User: The target is the serine-protein kinase RsbW from Carbonactinospora thermoautotrophica.

Target sequence: MDSLEQIHAAAPPPAGEVGEQVELALPARGYVSLARTVTTALAARVGLTVEEIEEVRIAVDEACALLIPRVPEGGRLLCRYELADGRLTVTTSAECRTTEPLPEDSFSWLVLTTLAEKVQTGRTADQAYIRWSKSRATEGDA

Starting minibinder: MKSDRERFDEALLEAMKEIQRAPPEERAQLFARALAELKRDGSDPERFRQFMLVYRKLQRRRQ

The two are predicted to dock like this:
Amino acid sequence: MDSLEQIHAAAPPPAGEVGEQVELALPARGYVSLARTVTTALAARVGLTVEEIEEVRIAVDEACALLIPRVPEGGRLLCRYELADGRLTVTTSAECRTTEPLPEDSFSWLVLTTLAEKVQTGRTADQAYIRWSKSRATEGDA
Amino acid sequence: MKSDRERFDEALLEAMKEIQRAPPEERAQLFARALAELKRDGSDPERFRQFMLVYRKLQRRRQ
């Protein structure tokens, strides 16, 4: 399966239910702290624990770190947040001009995939994205 | 032309790979050694906290 064709299929409404959506468009340089703050607030809103919130905070930093080097000067990040059923889903996307895949053998990738769930990436002709989620722990999901 | 950050990240990744390849009973000692060596080579406390967090998370999963 070619991961480049694993597309913006994440554009449909979030899995599970109609929920809240928040969208944040930021300059790629200098604004990651705002994305982090918004991510923390939304993680709390879906009921994640303090530990899960810290993991989410780190995950957004790593997702941005993977994308930002590929964003042209003056480019922007679009962060889309989907909240449903105790799950926060984050899609970070950007215009990018490189055809190189995201570096899946990096420490950033290890951190992201260790702390977050359902991590996926994709590209179109001139955009790239990373989508990941975090669910509230339940007795059956440990 | 690798930056200091890139070299440090590579060291962190290699250290975690070595820890994960080791038998479970050896992992705590390897982790402690890796922290000592990486602390000497680098000065990024946030990256060290993330390394420690990833280690702890992976130990919870290993069962």

Reply: The structures and outcomes discussed here are computed rather than measured, and real binding may differ.

User: Could L13Y, in the binder's first helix, boost predicted binding?

Reply: No, it likely reduces binding. Leu13 rests against target Ser106, Phe107 and Leu110. Tyrosine keeps these contacts and reaches Asp105, but binder Arg61 loses its hydrogen bond to the backbone of target Thr114. The larger ring may unsettle the fit.

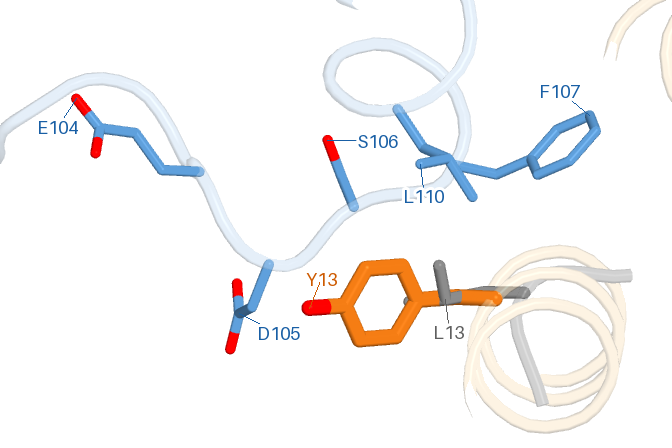
L13Y near target Asp105, Ser106, Phe107 and Leu110, with the old side chain gray, the new one orange and target residues blue. The close-ups each come from a single predicted structure, whose polar contacts are dashed; some don't hold up in repeat predictions, and the text doesn't count them.

User: Do Q50Y and L53V, in the third helix, leave predicted affinity intact?

Reply: No, predicted affinity actually increases. Gln50 meets only target Ile58, whereas Tyr50 also lies against Glu62 and Phe107 and hydrogen-bonds to Asp61. A ring with a polar tip seems suited to this partly oily, partly acidic patch. Val53 settles onto target Ile58 and Leu115, which Leu53 only grazes. Either mutation could be responsible, and both enter the parent sequence.

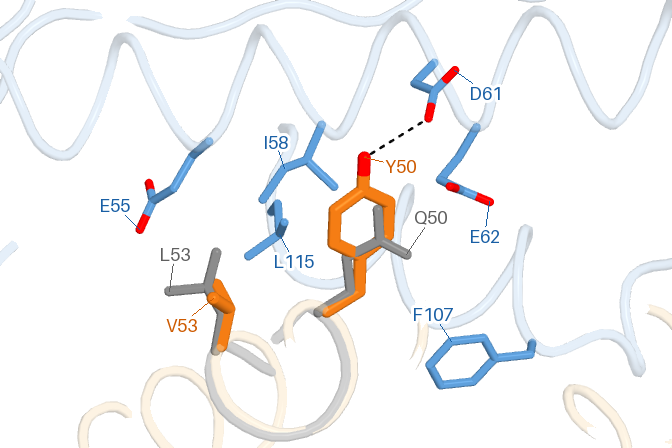
Q50Y and L53V beside target Ile58, Asp61, Glu62, Phe107 and Leu115.

User: Are V54L and R61W likely to make the binder stickier?

Reply: No, the model makes it far less sticky. Leu54 adds target Phe107 to valine's contacts with Leu110, Val111 and Thr114, but Trp61 gives up arginine's hold on Thr114. Binder Arg47, Phe51 and Leu58 also lose contacts. Crowding at 54, the lost arginine, or both could be responsible.

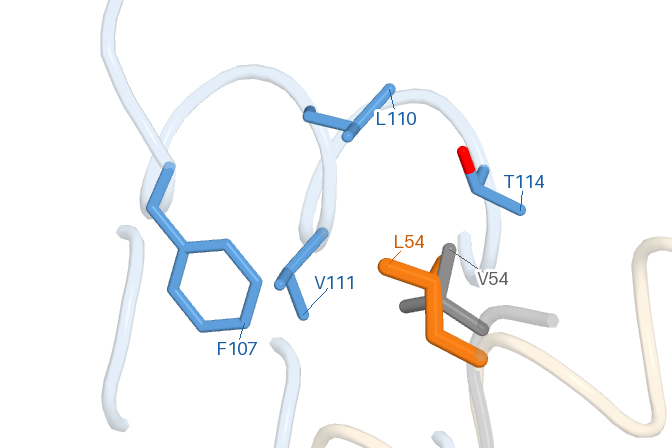
V54L among target Phe107, Leu110, Val111 and Thr114.

User: Does V54A weaken or strengthen the modelled association?

Reply: It does neither appreciably in the model. Alanine only brushes target Val111, Thr114 and Leu115, and binder Arg61 stops packing against Thr114. Valine's fuller contact appears dispensable, but with no gain, the parent sequence keeps it.

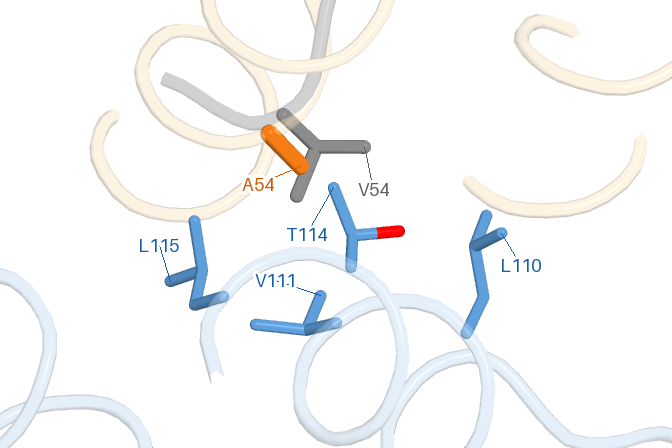
V54A facing target Leu110, Val111, Thr114 and Leu115.

User: Should I prioritize R62A when choosing which binders to make?

Reply: Yes, prioritize it; predicted binding rises. Neither arginine nor alanine at this position, near the end of the third helix, touches the target consistently, so contacts don't explain the gain. Alanine may favor the helix or relieve repulsion among the neighboring arginines. R62A joins the parent sequence.

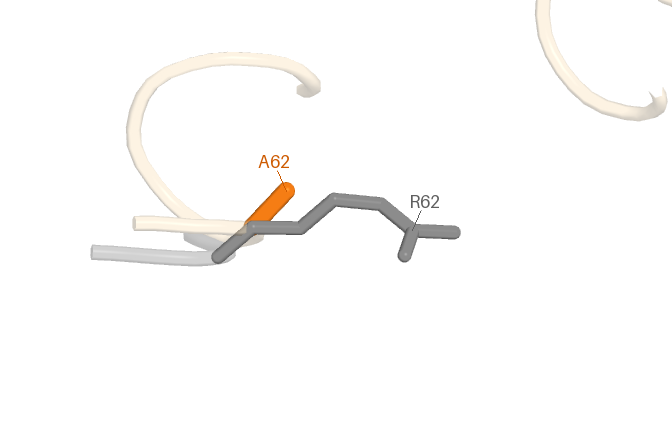
R62A, with no target residue near enough to show.

User: Could D41G with V54A boost predicted binding?

Reply: No, binding likely stays level. Position 41, in the second helix, has no lasting target contact with either residue. Ala54 again loosens the packing on the target helix, while binder Tyr50 gains packing against target Asp61. Neither mutation is kept.

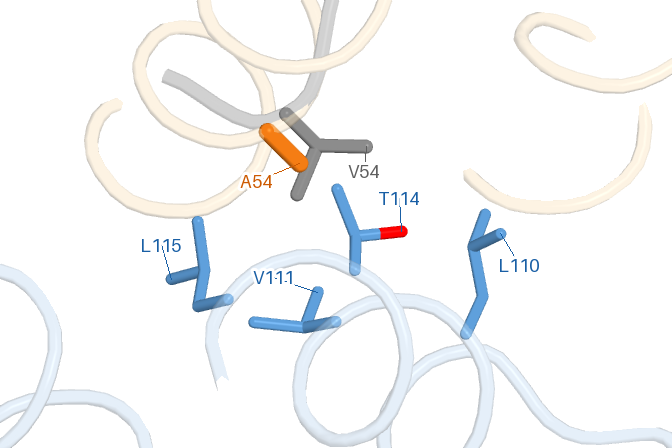
V54A, from the D41G mutant, near target Leu110, Val111, Thr114 and Leu115.

User: Do S3T and V54A leave predicted affinity intact?

Reply: Yes, predicted affinity is essentially intact. Serine and threonine at position 3, ahead of the first helix, both stay clear of the target. Ala54 makes only glancing contact, and Tyr50 again leans on target Asp61. The parent sequence stands.

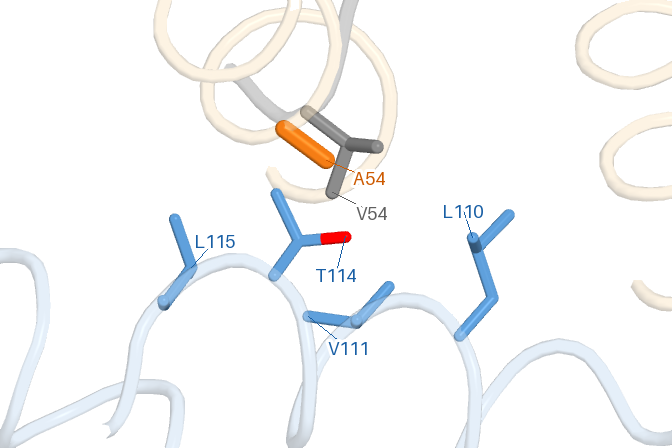
V54A, from the S3T mutant, near target Leu110, Val111, Thr114 and Leu115.

User: Are S43G and Q59N likely to make the binder stickier?

Reply: No, binding is likely unchanged, and neither is adopted. Loop position 43 and third-helix position 59 make no regular target contact before or after. Binder Arg61 lets go of target Thr114 at no clear cost, suggesting that this contact is not essential.

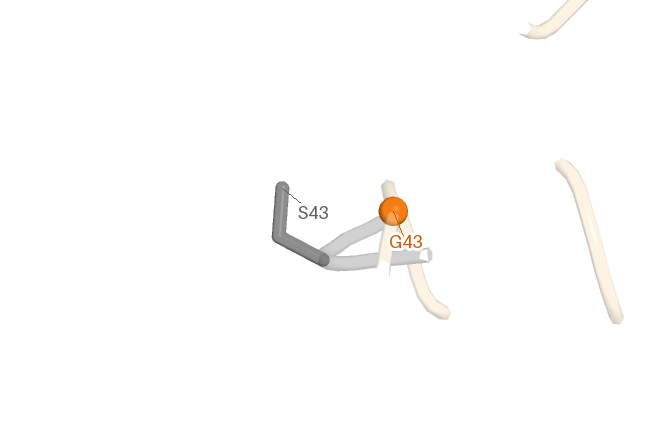
S43G, with no target residue within drawing range.

User: Do R5L and L12T, in the first helix, weaken or strengthen the modelled association?

Reply: They weaken it greatly in the model. Leu5 loses arginine's faint contact with target Ala65, and Thr12 loses leucine's packing on Phe107. The binder shifts, taking Asp9 and Leu13 off that ring, despite new contacts such as a salt bridge from binder Arg7 to target Glu62. A small polar residue at 12 plausibly covers Phe107 poorly, though R5L may contribute.

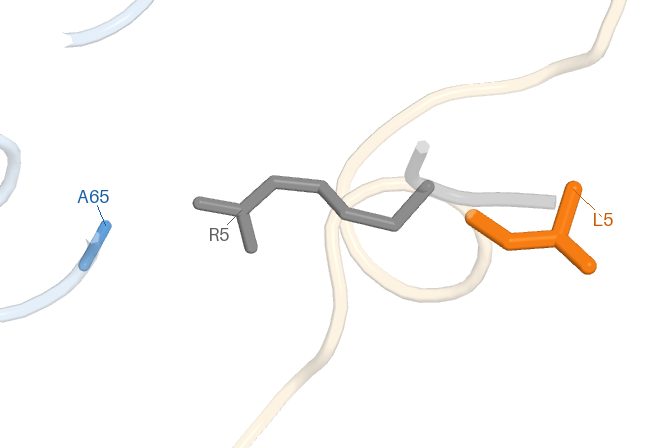
R5L near target Ala65.

User: Should I prioritize L58Y?

Reply: No, deprioritize it; predicted binding falls. Leu58, in the third helix, sits against target Thr114, while tyrosine finds no stable contact. The long, rigid ring may be unable to take leucine's place.

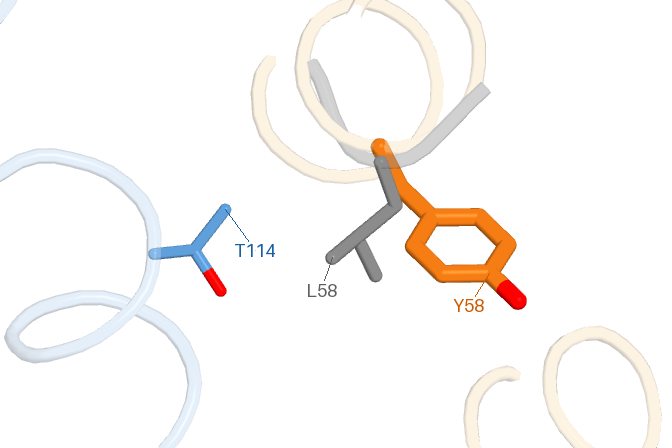
L58Y near target Thr114.

User: Could R47Y with R61M boost predicted binding?

Reply: No, it likely reduces binding sharply. In the parent sequence, Arg47 forms a salt bridge with target Glu62, hydrogen-bonds to Ser108 and lies against Phe107, while Arg61 bonds to the Thr114 backbone. The mutant cannot be placed reliably, so its contacts are unknown. Losing Arg47's charge is a plausible cause, but the mutations aren't separated.

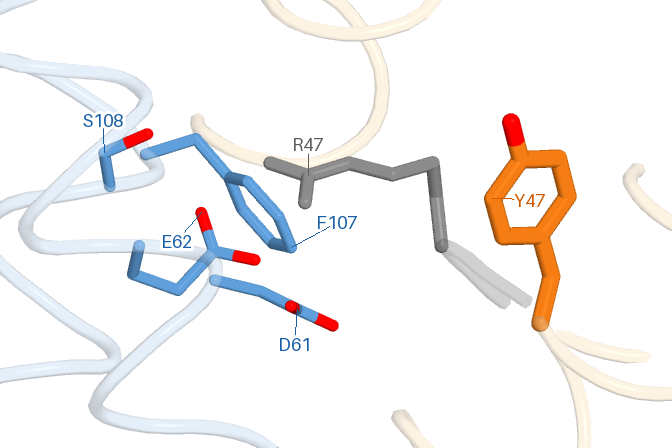
R47Y near target Asp61, Glu62, Phe107 and Ser108.

User: Does L12M leave predicted affinity intact?

Reply: No, predicted affinity drops. Methionine touches target Phe107 just as leucine does, so the contacts give no clear reason. Leucine's branched, less flexible side chain may fit more snugly.

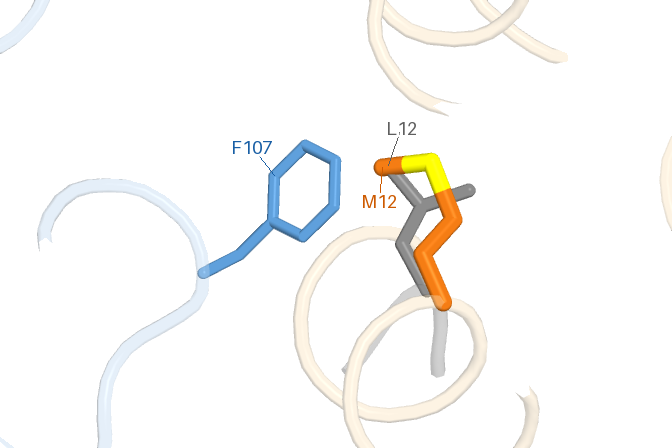
L12M against target Phe107.

User: Are L13Y and R47M likely to make the binder stickier?

Reply: No, likely less sticky. Both positions lose their target contacts, including the salt bridge to Glu62, which uncharged methionine cannot form. The binder moves, bringing its Met16 and Ile19 onto target Phe107 in place of Asp9 and Leu12. L13Y is already unfavorable alone, so R47M's share is uncertain.

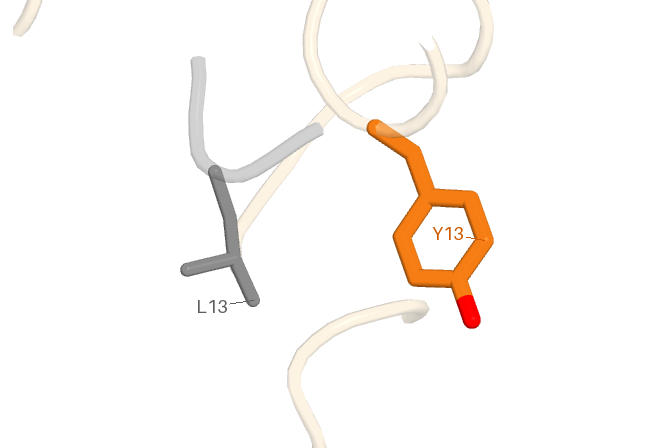
L13Y with the old binder overlaid on the new pose, and no target residue near enough to show.

User: Does M16I weaken or strengthen the modelled association?

Reply: It weakens it in the model. Both residues reach from the first helix to target Leu110, though the mutant loses binder Arg61's packing on Thr114. That loss is tolerated in other mutants, so isoleucine's stiffer, beta-branched shape may be the problem.

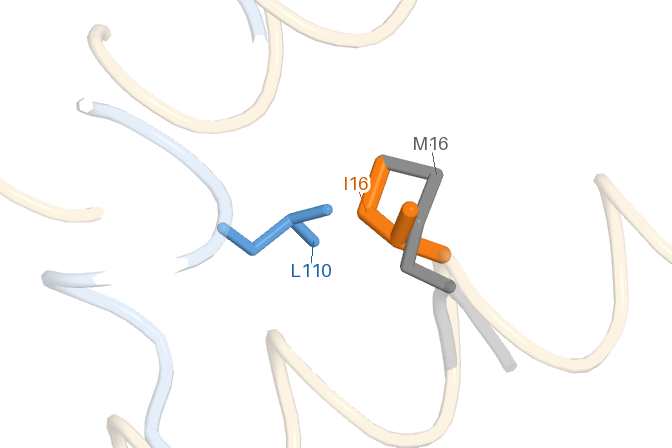
M16I against target Leu110.

User: Should I prioritize L13Q with Y50Q?

Reply: No, deprioritize it; predicted binding falls steeply. Gln13 only skims target Ser106 and Phe107, losing leucine's contacts with Asp105 and Leu110. Gln50 keeps Ile58 but gives up Asp61, Glu62 and Phe107, and the binder changes position. Both mutations take nonpolar surface away from Phe107, which may explain the drop.

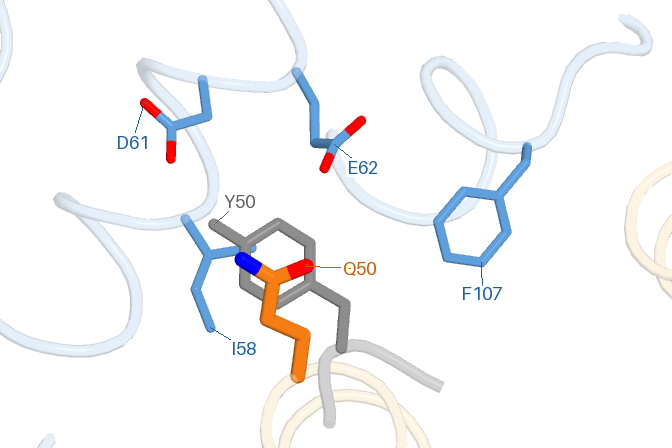
Y50Q near target Ile58, Asp61, Glu62 and Phe107.

User: Could L13P with V54A boost predicted binding?

Reply: No, it likely reduces binding severely. The model finds no dependable arrangement to compare with the parent sequence's packing around target Phe107 and Leu110. Since V54A is otherwise about neutral, proline is the likely cause: it lacks a backbone NH and may break the first helix.

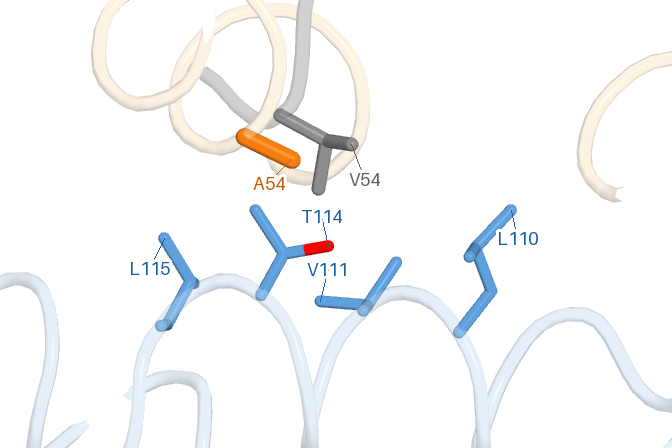
V54A, from the L13P mutant, with target Leu110, Val111, Thr114 and Leu115.

User: Do R49V and L58D leave predicted affinity intact?

Reply: No, predicted affinity drops. Third-helix Arg49 forms a salt bridge with target Glu54, albeit near the like-charged Arg57, whereas valine makes no steady contact. Asp58 hardly reaches target Thr114, and binder Val54 slips off Leu110. The lost salt bridge and the charge replacing leucine could each matter.

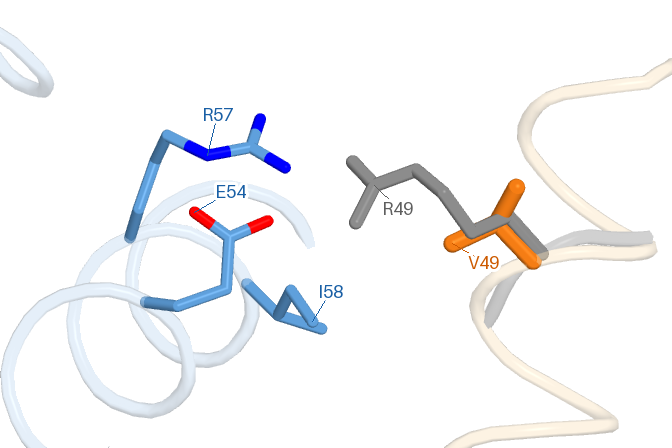
R49V near target Glu54, Arg57 and Ile58.

User: Which design comes out best overall?

Reply: The parent sequence carrying Q50Y, L53V and R62A, which is predicted to bind better than the start and has a confidently modelled interface.

Final sequence: MKSDRERFDEALLEAMKEIQRAPPEERAQLFARALAELKRDGSDPERFRYFMVVYRKLQRRAQ

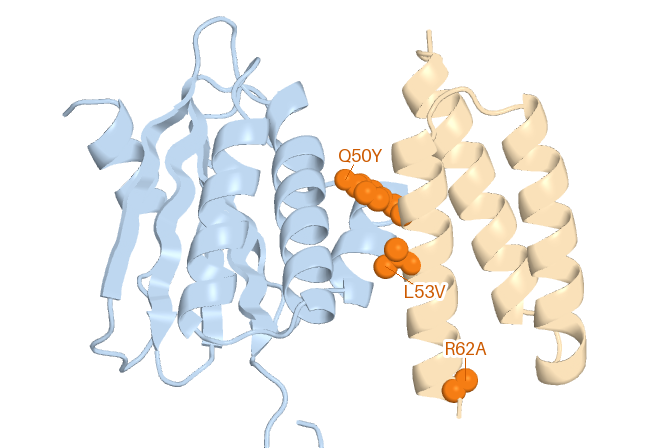
The final complex, with the target pale blue, the binder pale orange and side chains changed from the start as orange spheres.

User: What does this target want from a binder?

Reply: The predictions favor close nonpolar packing around target Phe107 and Leu110, supplied by binder Leu12, Leu13, Met16 and Phe51, with Leu58 against Thr114. They also favor Tyr50 and Val53 together over target Ile58, with the tyrosine bonding to Asp61.

Positive side chains appear to suit the target's acidic helix: binder Arg47 pairs with Glu62, Arg49 with Glu54, Lys57 with Glu55 and Arg60 with Glu51, although none is tested alone. Binder position 54 accepts valine or alanine, and alanine is preferred to arginine at 62.

The predictions argue against tyrosine at 13 or 58, methionine at 12 and isoleucine at 16. With less certainty, because the evidence comes from paired mutations, they also discourage proline at 13, polar replacements for the contacting leucines, removing Arg47 or Arg49, and combining Leu54 with Trp61.